# Designing a nanobody against a VOC domain-containing protein

The target is a VOC domain-containing protein from Betaproteobacteria, possibly just one domain of it.

Target sequence: MAKKIRSPLQGLCIFAKNVKQVSLFYQQALGLKVQASDKTHDLLVGQDHEVVVHAISKAYAQSIEIESPPKCRDDAAMKPTFVVDDLEVVRAAAKANGGYLKPMKQAWRIRGYVVLDGWDPEGNVVQFKQVDG

Starting nanobody: QVKLEESGGGLVQAGGSLRLSCAASGSLSSISAIGWFRQAPGKEREFVADIDWFIGIPYYADSVKGRFTIYRDNYKNTVYLQMNSLKPEDTAVYYCNAEDLLNDEDYWGQGTQVTVSS

Co-folded model of the target and the binder:
Amino acid sequence: MAKKIRSPLQGLCIFAKNVKQVSLFYQQALGLKVQASDKTHDLLVGQDHEVVVHAISKAYAQSIEIESPPKCRDDAAMKPTFVVDDLEVVRAAAKANGGYLKPMKQAWRIRGYVVLDGWDPEGNVVQFKQVDG
Amino acid sequence: QVKLEESGGGLVQAGGSLRLSCAASGSLSSISAIGWFRQAPGKEREFVADIDWFIGIPYYADSVKGRFTIYRDNYKNTVYLQMNSLKPEDTAVYYCNAEDLLNDEDYWGQGTQVTVSS
């Protein structure tokens, strides 16, 4: 009897100056549950993926300036993508924690999704998509 | 339980170079950065440079940018500070520091003297 190969959890580690603020954004935007936590990180888990929000050193953190509201970090080579139930939950999480979700008029539709870009409280670009309909 | 052993200090003429070493041993799993501070006579200890231990990104004080380079050995838990274009104002005791964010602790080496003569 051959064991079925399981899909692995997909993972993302997000380095943050303010771990708790960034963690709350992803918890609220994605409905993730805190599975583990200490002074250096939160492990956030969902049904099919996990997000680690992890601290950086004091000197490196001090070198990073975060605007209010945060500016998009447009030099990133990667744009993580998440399916959400409701894009307005993401907008509410952004309002509560200092992130941003682009206006609905800038959304595009593709492959059965309504898609918007935004960024977390520290300006990390993230794509969010909701099932169209 | 983190021990830091510095070496490489000495006397050098202005414009010269030195390389400091900091060998770290013990329980390093919670260390968030290793780097260098310095203290000149009659002055407060000041930050020089460190390497973030989570991402591996170096950071430098403005006074040493472009002259000093910090890096780690791929085979050892050793951090180096390459000091080029040394000036008399770089004269100080240089202390290795290991930052532990998890336990809210800092570990210090014994210090190594750097003297830059004109």
């Amino acid at each position: 009897m051959a064991k079925k190969i399981r899909s692995p959890l997909q993972g993302l580690c997000i380095f943050a100056k303010n771990v708790k603020q960034v963690s709350l954004f992803y918890q609220q935007a994605l409905g993730l549950k805190v599975q583990a936590s200490d002074k250096t990180h939160d492990l956030l888990v969902g049904q099919d993926h996990e997000v680690v929000v992890h601290a950086i050193s004091k000197a490196y953190a001090q070198s990073i300036e975060i605007e209010s509201p945060p500016k998009c970090r447009d030099d990133a080579a990667m744009k993580p993508t998440f399916v959400v139930d409701d894009l307005e939950v993401v907008r509410a999480a952004a309002k509560a924690n200092g992130g941003y979700l682009k206006p609905m008029k800038q959304a595009w539709r593709i492959r059965g999704y309504v898609v918007l870009d935004g960024w977390d409280p520290e300006g990390n670009v993230v794509q969010f998509k909701q099932v169209d309909g | 339980q983190v021990k830091l052993e510095e070496s490489g200090g000495g006397l050098v003429q202005a414009g010269g170079s030195l390389r400091l070493s900091c060998a770290a041993s013990g329980s390093l799993s919670s260390i968030s950065a290793i780097g260098w501070f310095r203290q000149a006579p009659g002055k407060e200890r000041e930050f020089v440079a460190d390497i973030d231990w989570f991402i591996g990104i170096p950071y430098y004080a403005d006074s040493v940018k472009g002259r000093f380079t910090i890096y780690r050995d791929n085979y050892k838990n050793t951090v180096y500070l390459q000091m080029n274009s040394l000036k008399p104002e770089d004269t100080a005791v240089y202390y290795c520091n290991a930052e532990d964010l998890l336990n809210d602790e800092d570990y210090w080496g014994q210090g190594t003297q750097v003297t830059v003569s004109s």

The target's site spans strand residues Phe15, Asp38, His41, His54 and Ala55, loop residues Lys39, Thr40, Ile56 and Ser57, and helix residues Lys58, Ala59, Tyr60 and Ser63.

Numbering is sequential along each chain, and every mutation is in the binder. Each design is made from the template, meaning the best design so far. Structures are modeled, and every binding outcome is predicted from them rather than measured.

1. Q: In CDR3, Leu102 rests against target Asp38 and Thr40. What does lysine in place of Leu102 do?
A: Predicted affinity is essentially unchanged, and the template stays. The lysine forms a salt bridge with target Asp38, while binder Asp52 loses contact with target Tyr60. The new charge pair may only just repay the cost of shedding water.

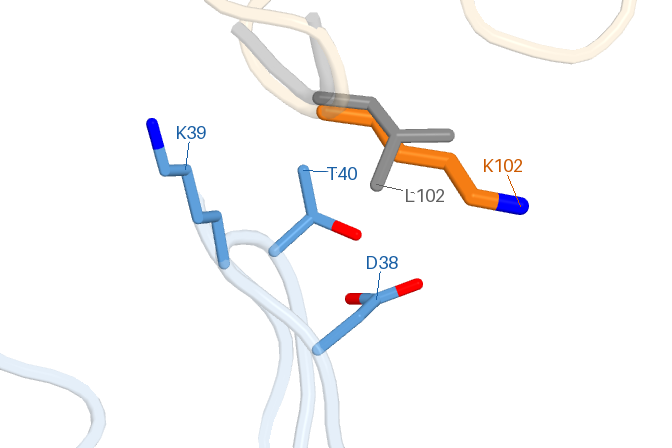
Lysine (orange) in place of Leu102 (gray), with target Asp38, Lys39 and Thr40 (blue). Dashes in these pictures mark polar contacts in a single prediction; a bond that most other predictions lack is treated as absent in the text.

2. Q: In CDR2, Asp52 hydrogen-bonds to target Ser57 and touches Tyr60, while binder Tyr59 meets target Ala59 and Ser63. Ile31 (CDR1) and Pro58 (CDR2) have no steady contacts. What about asparagine in place of Ile31, methionine in place of Asp52, lysine in place of Pro58 and phenylalanine in place of Tyr59?
A: Predicted affinity increases, and this becomes the template. The pose shifts: Asn31 reaches target Thr40, Met52 meets target Phe15, and Phe59 lies against target Phe15, Ile56 and Tyr60. The new lysine has no steady partner. Framework Phe37 and Phe47 gain contacts on the target helix, while binder Phe54 disengages. Better hydrophobic packing may explain the gain, though no single mutation can be credited.

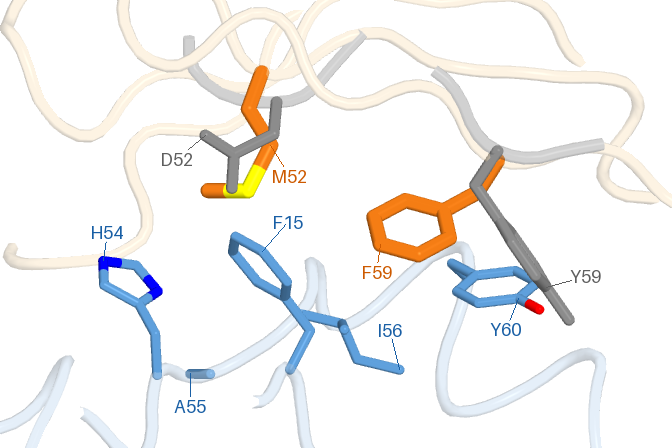
Methionine in place of Asp52 and phenylalanine in place of Tyr59 near target Phe15, Ile56 and Tyr60, with the old binder overlaid on the new pose.

3. Q: CDR3's Leu101 now touches target Ala55 and Ser57. How does tyrosine in place of Leu101 fare?
A: It brings a predicted loss and is dropped. Tyr101 contacts target Thr40 and Lys58, hydrogen-bonding to the latter's backbone. Binder Glu99 loses its own bond to that backbone, and Met52 leaves target Phe15, so the tyrosine may displace more than it adds.

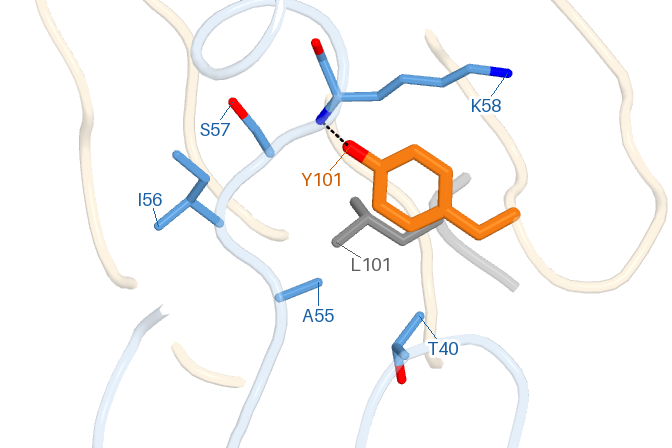
Tyrosine in place of Leu101, with target Thr40, Ala55, Ser57 and Lys58.

4. Q: CDR2's Phe54 has no steady contact. In CDR3, Glu99 hydrogen-bonds to the backbone of target Lys58 and Ala59, and Leu102 touches target Asp38 and Thr40. What follows from arginine in place of Phe54 and aspartate in place of both Glu99 and Leu102?
A: A predicted gain makes this the template. Arg54 forms a salt bridge with target Asp38 and a hydrogen bond with Thr40. Binder Asp99 pairs with target Lys58, and Asp102 makes a backbone hydrogen bond with target Lys39. Binder Met52 moves from target Phe15 to His54, Ile56 and Ser57. Complementary charges probably help.

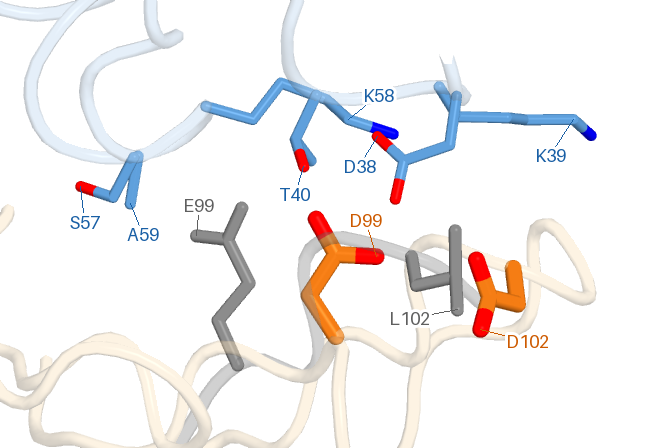
Aspartate in place of both Glu99 and Leu102, with target Asp38, Lys39 and Lys58.

5. Q: Binder Asp99 has a salt bridge to target Lys58. What happens with glutamate in place of Asp99?
A: Predicted affinity decreases sharply, so aspartate stays. Glu99 bonds to the backbone of target Lys58 and Ala59 instead of making the bridge, and binder Arg54 trades its bridge to target Asp38 for a hydrogen bond to His54. The charge is the same, so the extra length likely spoils the geometry.

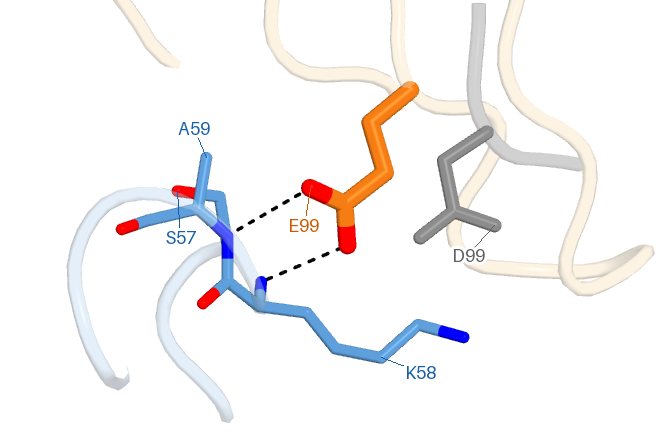
Glutamate in place of Asp99, with target Ser57, Lys58 and Ala59.

6. Q: Binder Met52 and Phe59 together cover target His54, Ile56, Ser57 and Tyr60, while Asp99 pairs with target Lys58. What about glycine in place of Met52, leucine in place of Phe59 and glutamate in place of Asp99?
A: The predicted loss is large, and the template stands. No reliable pose emerges. Smaller side chains may remove packing, compounding the glutamate's effect.

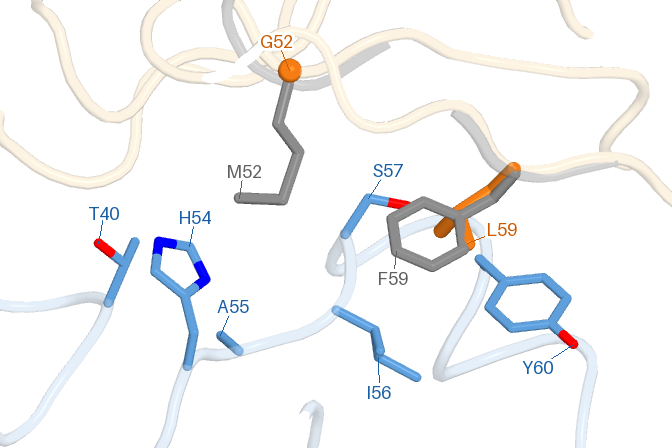
Leucine in place of Phe59 and glycine in place of Met52, overlaid on the earlier pose near target His54, Ile56 and Tyr60.

7. Q: In the current template, binder Leu101 touches target Thr40. What does tyrosine in place of Leu101 do here?
A: Predicted affinity increases, and tyrosine joins the template. It lies against target Thr40 and Lys58, with backbone hydrogen bonds involving Lys39 and Lys58. Unlike in design 3, nothing is lost elsewhere, plausibly because binder Asp99 does not compete for the target backbone as Glu99 does. A mutation's value can depend on its neighbors.

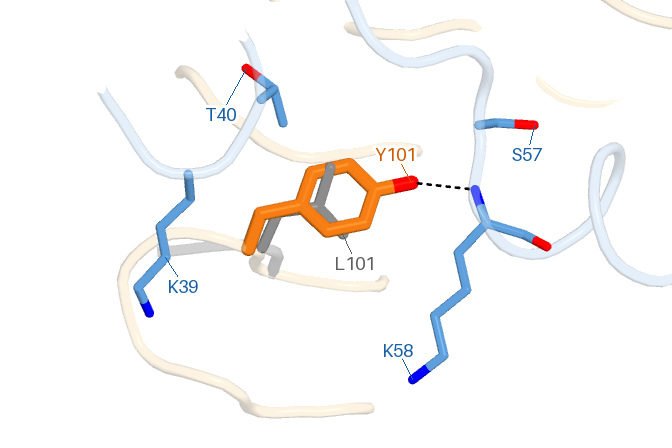
Tyrosine in place of Leu101, with target Lys39, Thr40 and Lys58.

8. Q: Binder Asn31 hydrogen-bonds to target Thr40, CDR2's Asp50 to target Ser57, and Tyr101 to target Lys39 and Lys58. How do aspartate in place of Asn31 and serine in place of both Asp50 and Tyr101 fare?
A: Predicted affinity decreases greatly, and none is kept. The binder cannot be placed with confidence, though the serines may be too short to preserve those contacts.

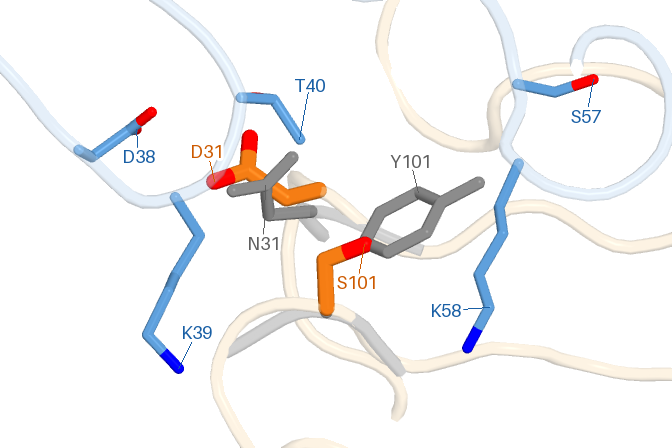
Serine in place of Tyr101 and aspartate in place of Asn31, overlaid on the earlier pose near target Lys39, Thr40 and Lys58.

9. Q: Binder Asn31 bonds to target Thr40, CDR2's Ile57 touches target Phe15, Phe59 covers target Ile56, Ser57 and Tyr60, and CDR3's Asp104 pairs with target Lys39. What about serine in place of Asn31, methionine in place of Ile57, valine in place of Phe59 and asparagine in place of Asp104?
A: A large predicted loss leaves the template unchanged. The pose is uncertain, but removing both an aromatic ring and a paired charge is a plausible cause.

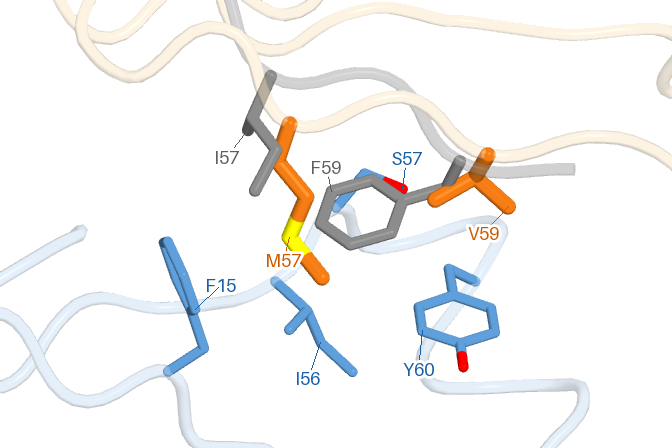
Valine in place of Phe59 and methionine in place of Ile57, with target Phe15, Ile56 and Tyr60.

10. Q: Binder Phe59 covers target Ile56, Ser57 and Tyr60, Asp99 now only grazes target Lys58, and Tyr101 engages target Lys39, Thr40 and Lys58. What comes of isoleucine in place of Phe59, methionine in place of Asp99 and glutamate in place of Tyr101?
A: Predicted affinity decreases steeply, and the design is discarded. Without a dependable pose, blaming the two missing rings remains a guess.

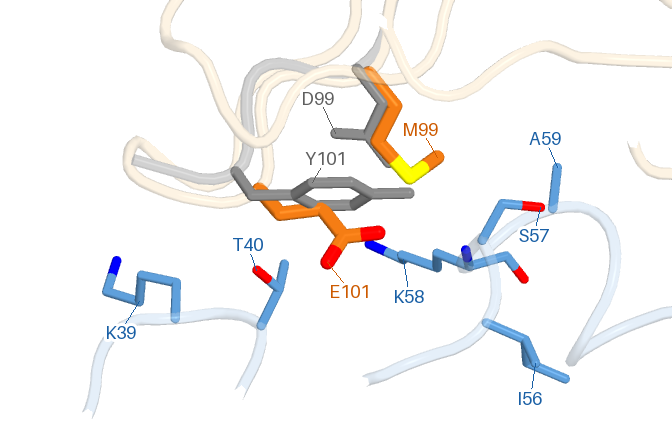
Glutamate in place of Tyr101 and methionine in place of Asp99, overlaid on the earlier pose near target Lys39, Thr40 and Lys58.

11. Q: CDR1's Ala33 brushes target Ser57, Asp99 brushes target Lys58, and Tyr101 spans target Lys39, Thr40 and Lys58. What about threonine in place of Ala33, glutamine in place of Asp99 and aspartate in place of Tyr101?
A: The result is a predicted loss, so the template holds. Thr33 and Gln99 remain marginal, while Asp101 touches target Thr40 and forms a salt bridge with Lys58. That bridge may not make up for tyrosine's packing and hydrogen bonds.

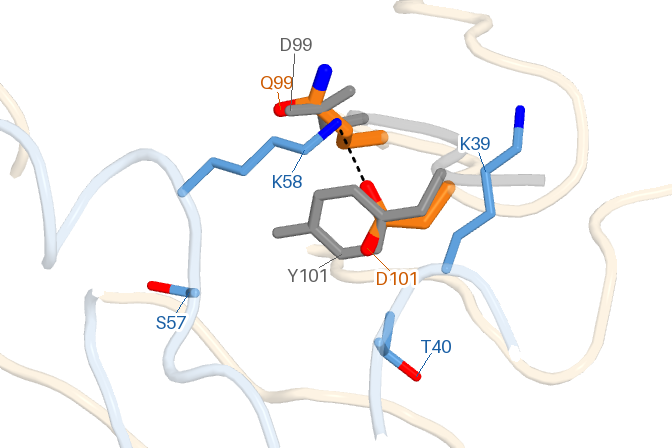
Aspartate in place of Tyr101 and glutamine in place of Asp99, with target Lys39, Thr40 and Lys58.

12. Q: Binder Arg54 bonds to target Asp38 and Thr40, Phe59 and Tyr101 have the contacts just described, and Asp102 now only skims target Lys39. How do asparagine in place of Arg54, isoleucine in place of Phe59, leucine in place of Tyr101 and glutamate in place of Asp102 fare?
A: They bring a large predicted loss and are dropped. No convincing arrangement is found, perhaps because a salt bridge and two rings vanish together.

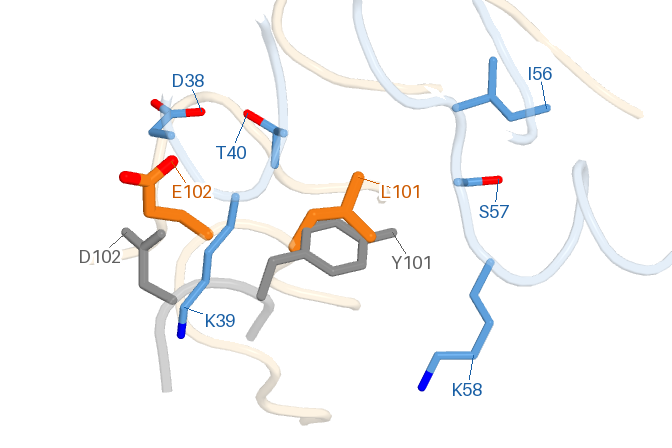
Leucine in place of Tyr101 and glutamate in place of Asp102, overlaid on the earlier pose near target Lys39, Thr40 and Lys58.

13. Q: Binder Asn31 bonds to target Thr40, while Met52 and Phe59 cover target His54, Ile56, Ser57 and Tyr60. What happens with the original isoleucine in place of Asn31, aspartate in place of Met52 and tyrosine in place of Phe59?
A: Predicted affinity decreases markedly, and the template remains. Tyr59 keeps the ring's contacts, but Ile31 has no steady partner and Asp52 hardly reaches target His54 and Ala55. Binder Tyr101 releases target Lys58, which pairs with binder Asp106, and Asp104 loses target Lys39. Lost contacts at binder positions 31 and 52 may unsettle CDR3.

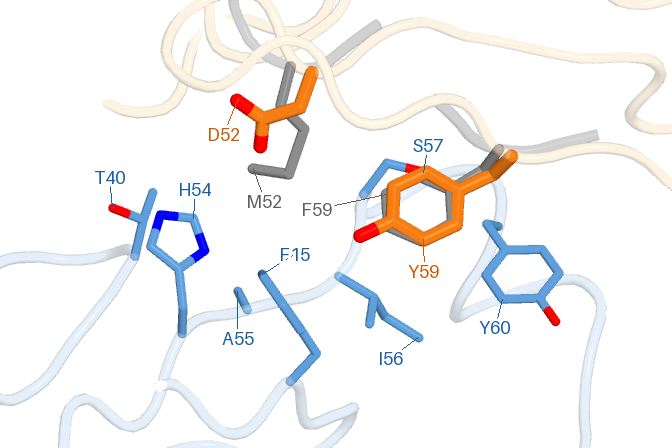
Tyrosine in place of Phe59 and aspartate in place of Met52, with target His54, Ile56 and Tyr60.

14. Q: Binder Ile57 sits against target Phe15. What does valine in place of Ile57 do?
A: Predicted affinity holds about level, and isoleucine stays. Valine also reaches target Phe15, suggesting the extra carbon adds little.

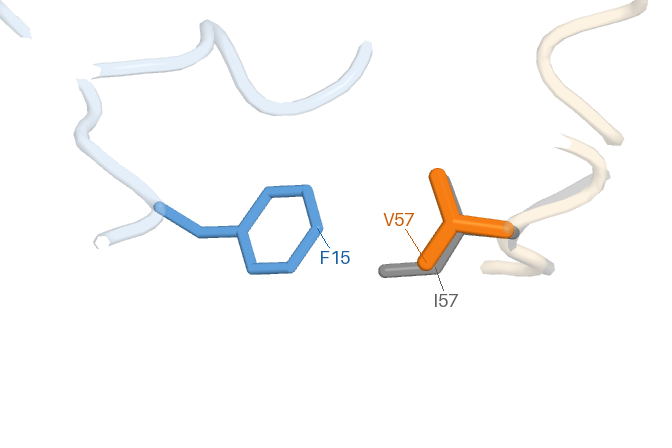
Valine in place of Ile57, with target Phe15.

15. Q: Binder Asn31 and Asp50 bond to target Thr40 and Ser57 respectively, while Ile57 and Phe59 cover target Phe15, Ile56, Ser57 and Tyr60. What about aspartate in place of Asn31, glutamine in place of Asp50, tryptophan in place of Ile57 and tyrosine in place of Phe59?
A: The predicted loss is large, and nothing carries forward. The pose is unresolved, so crowding and disrupted hydrogen bonds are only possibilities.

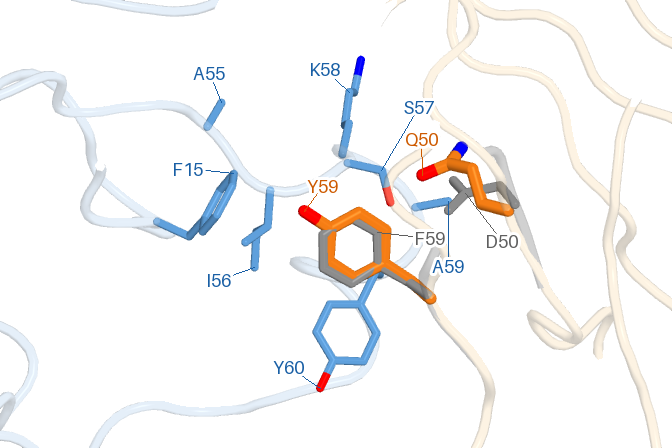
Tyrosine in place of Phe59 and glutamine in place of Asp50, overlaid on the earlier pose near target Phe15, Ser57 and Tyr60.

16. Q: Binder Met52 lies along target His54, Ile56 and Ser57. How does lysine in place of Met52 fare?
A: Predicted affinity decreases, so methionine stays. Lys52 hydrogen-bonds to target His54 and the Ala55 backbone and still touches Ser57, but no longer Ile56. This spot seems to prefer nonpolar packing to a charge.

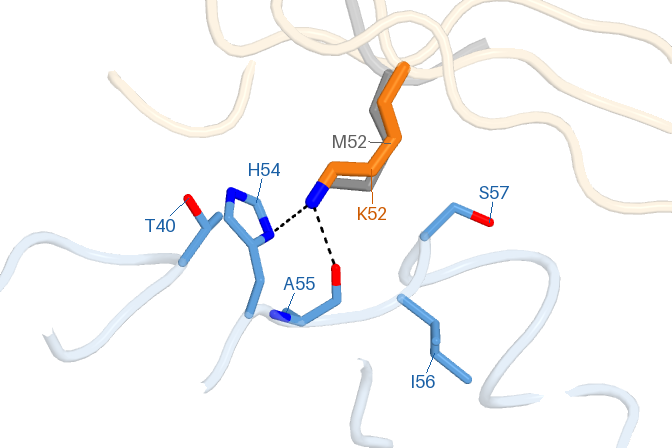
Lysine in place of Met52, with target His54, Ala55, Ile56 and Ser57.

The best overall is design 7, which includes the mutations of designs 2 and 4. It shows a large predicted gain over the start and has a confidently modeled interface.

Final nanobody: QVKLEESGGGLVQAGGSLRLSCAASGSLSSNSAIGWFRQAPGKEREFVADIMWRIGIKFYADSVKGRFTIYRDNYKNTVYLQMNSLKPEDTAVYYCNADDYDNDEDYWGQGTQVTVSS

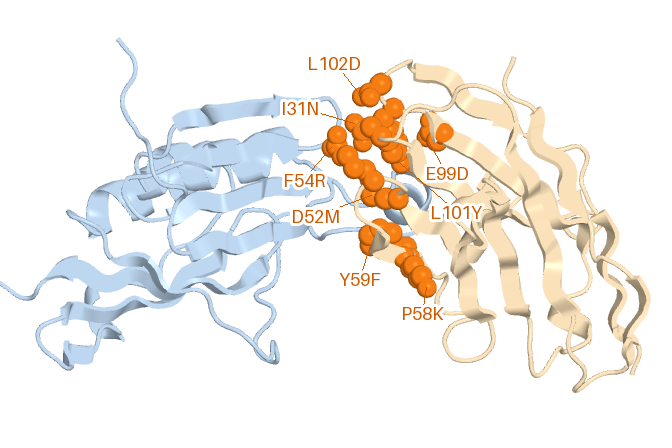
The final complex, with the target pale blue, the binder pale orange and side chains that differ from the start as orange spheres.

The predictions favor a binder that covers target Phe15, His54, Ile56, Ala59 and Tyr60 with nonpolar side chains: Met52, Ile55, isoleucine or valine at 57, Phe59, and framework Phe37 and Phe47. Beside that patch they favor matched charges, with Arg54 facing target Asp38, Asp104 facing target Lys39, and a short Asp99 near target Lys58. Alongside Asp99, binder Tyr101 links the target's Lys39–Thr40 loop to its helix, while binder Asn31 and Asp50 hydrogen-bond to target Thr40 and Ser57.

Single mutations support the choices at binder positions 52, 57, 99 and 101, and the rest are inferred from contacts and grouped mutations. The predictions disfavor a charge at 52, glutamate at 99 in the later pose, and combinations that strip the aromatic ring from 59 or 101.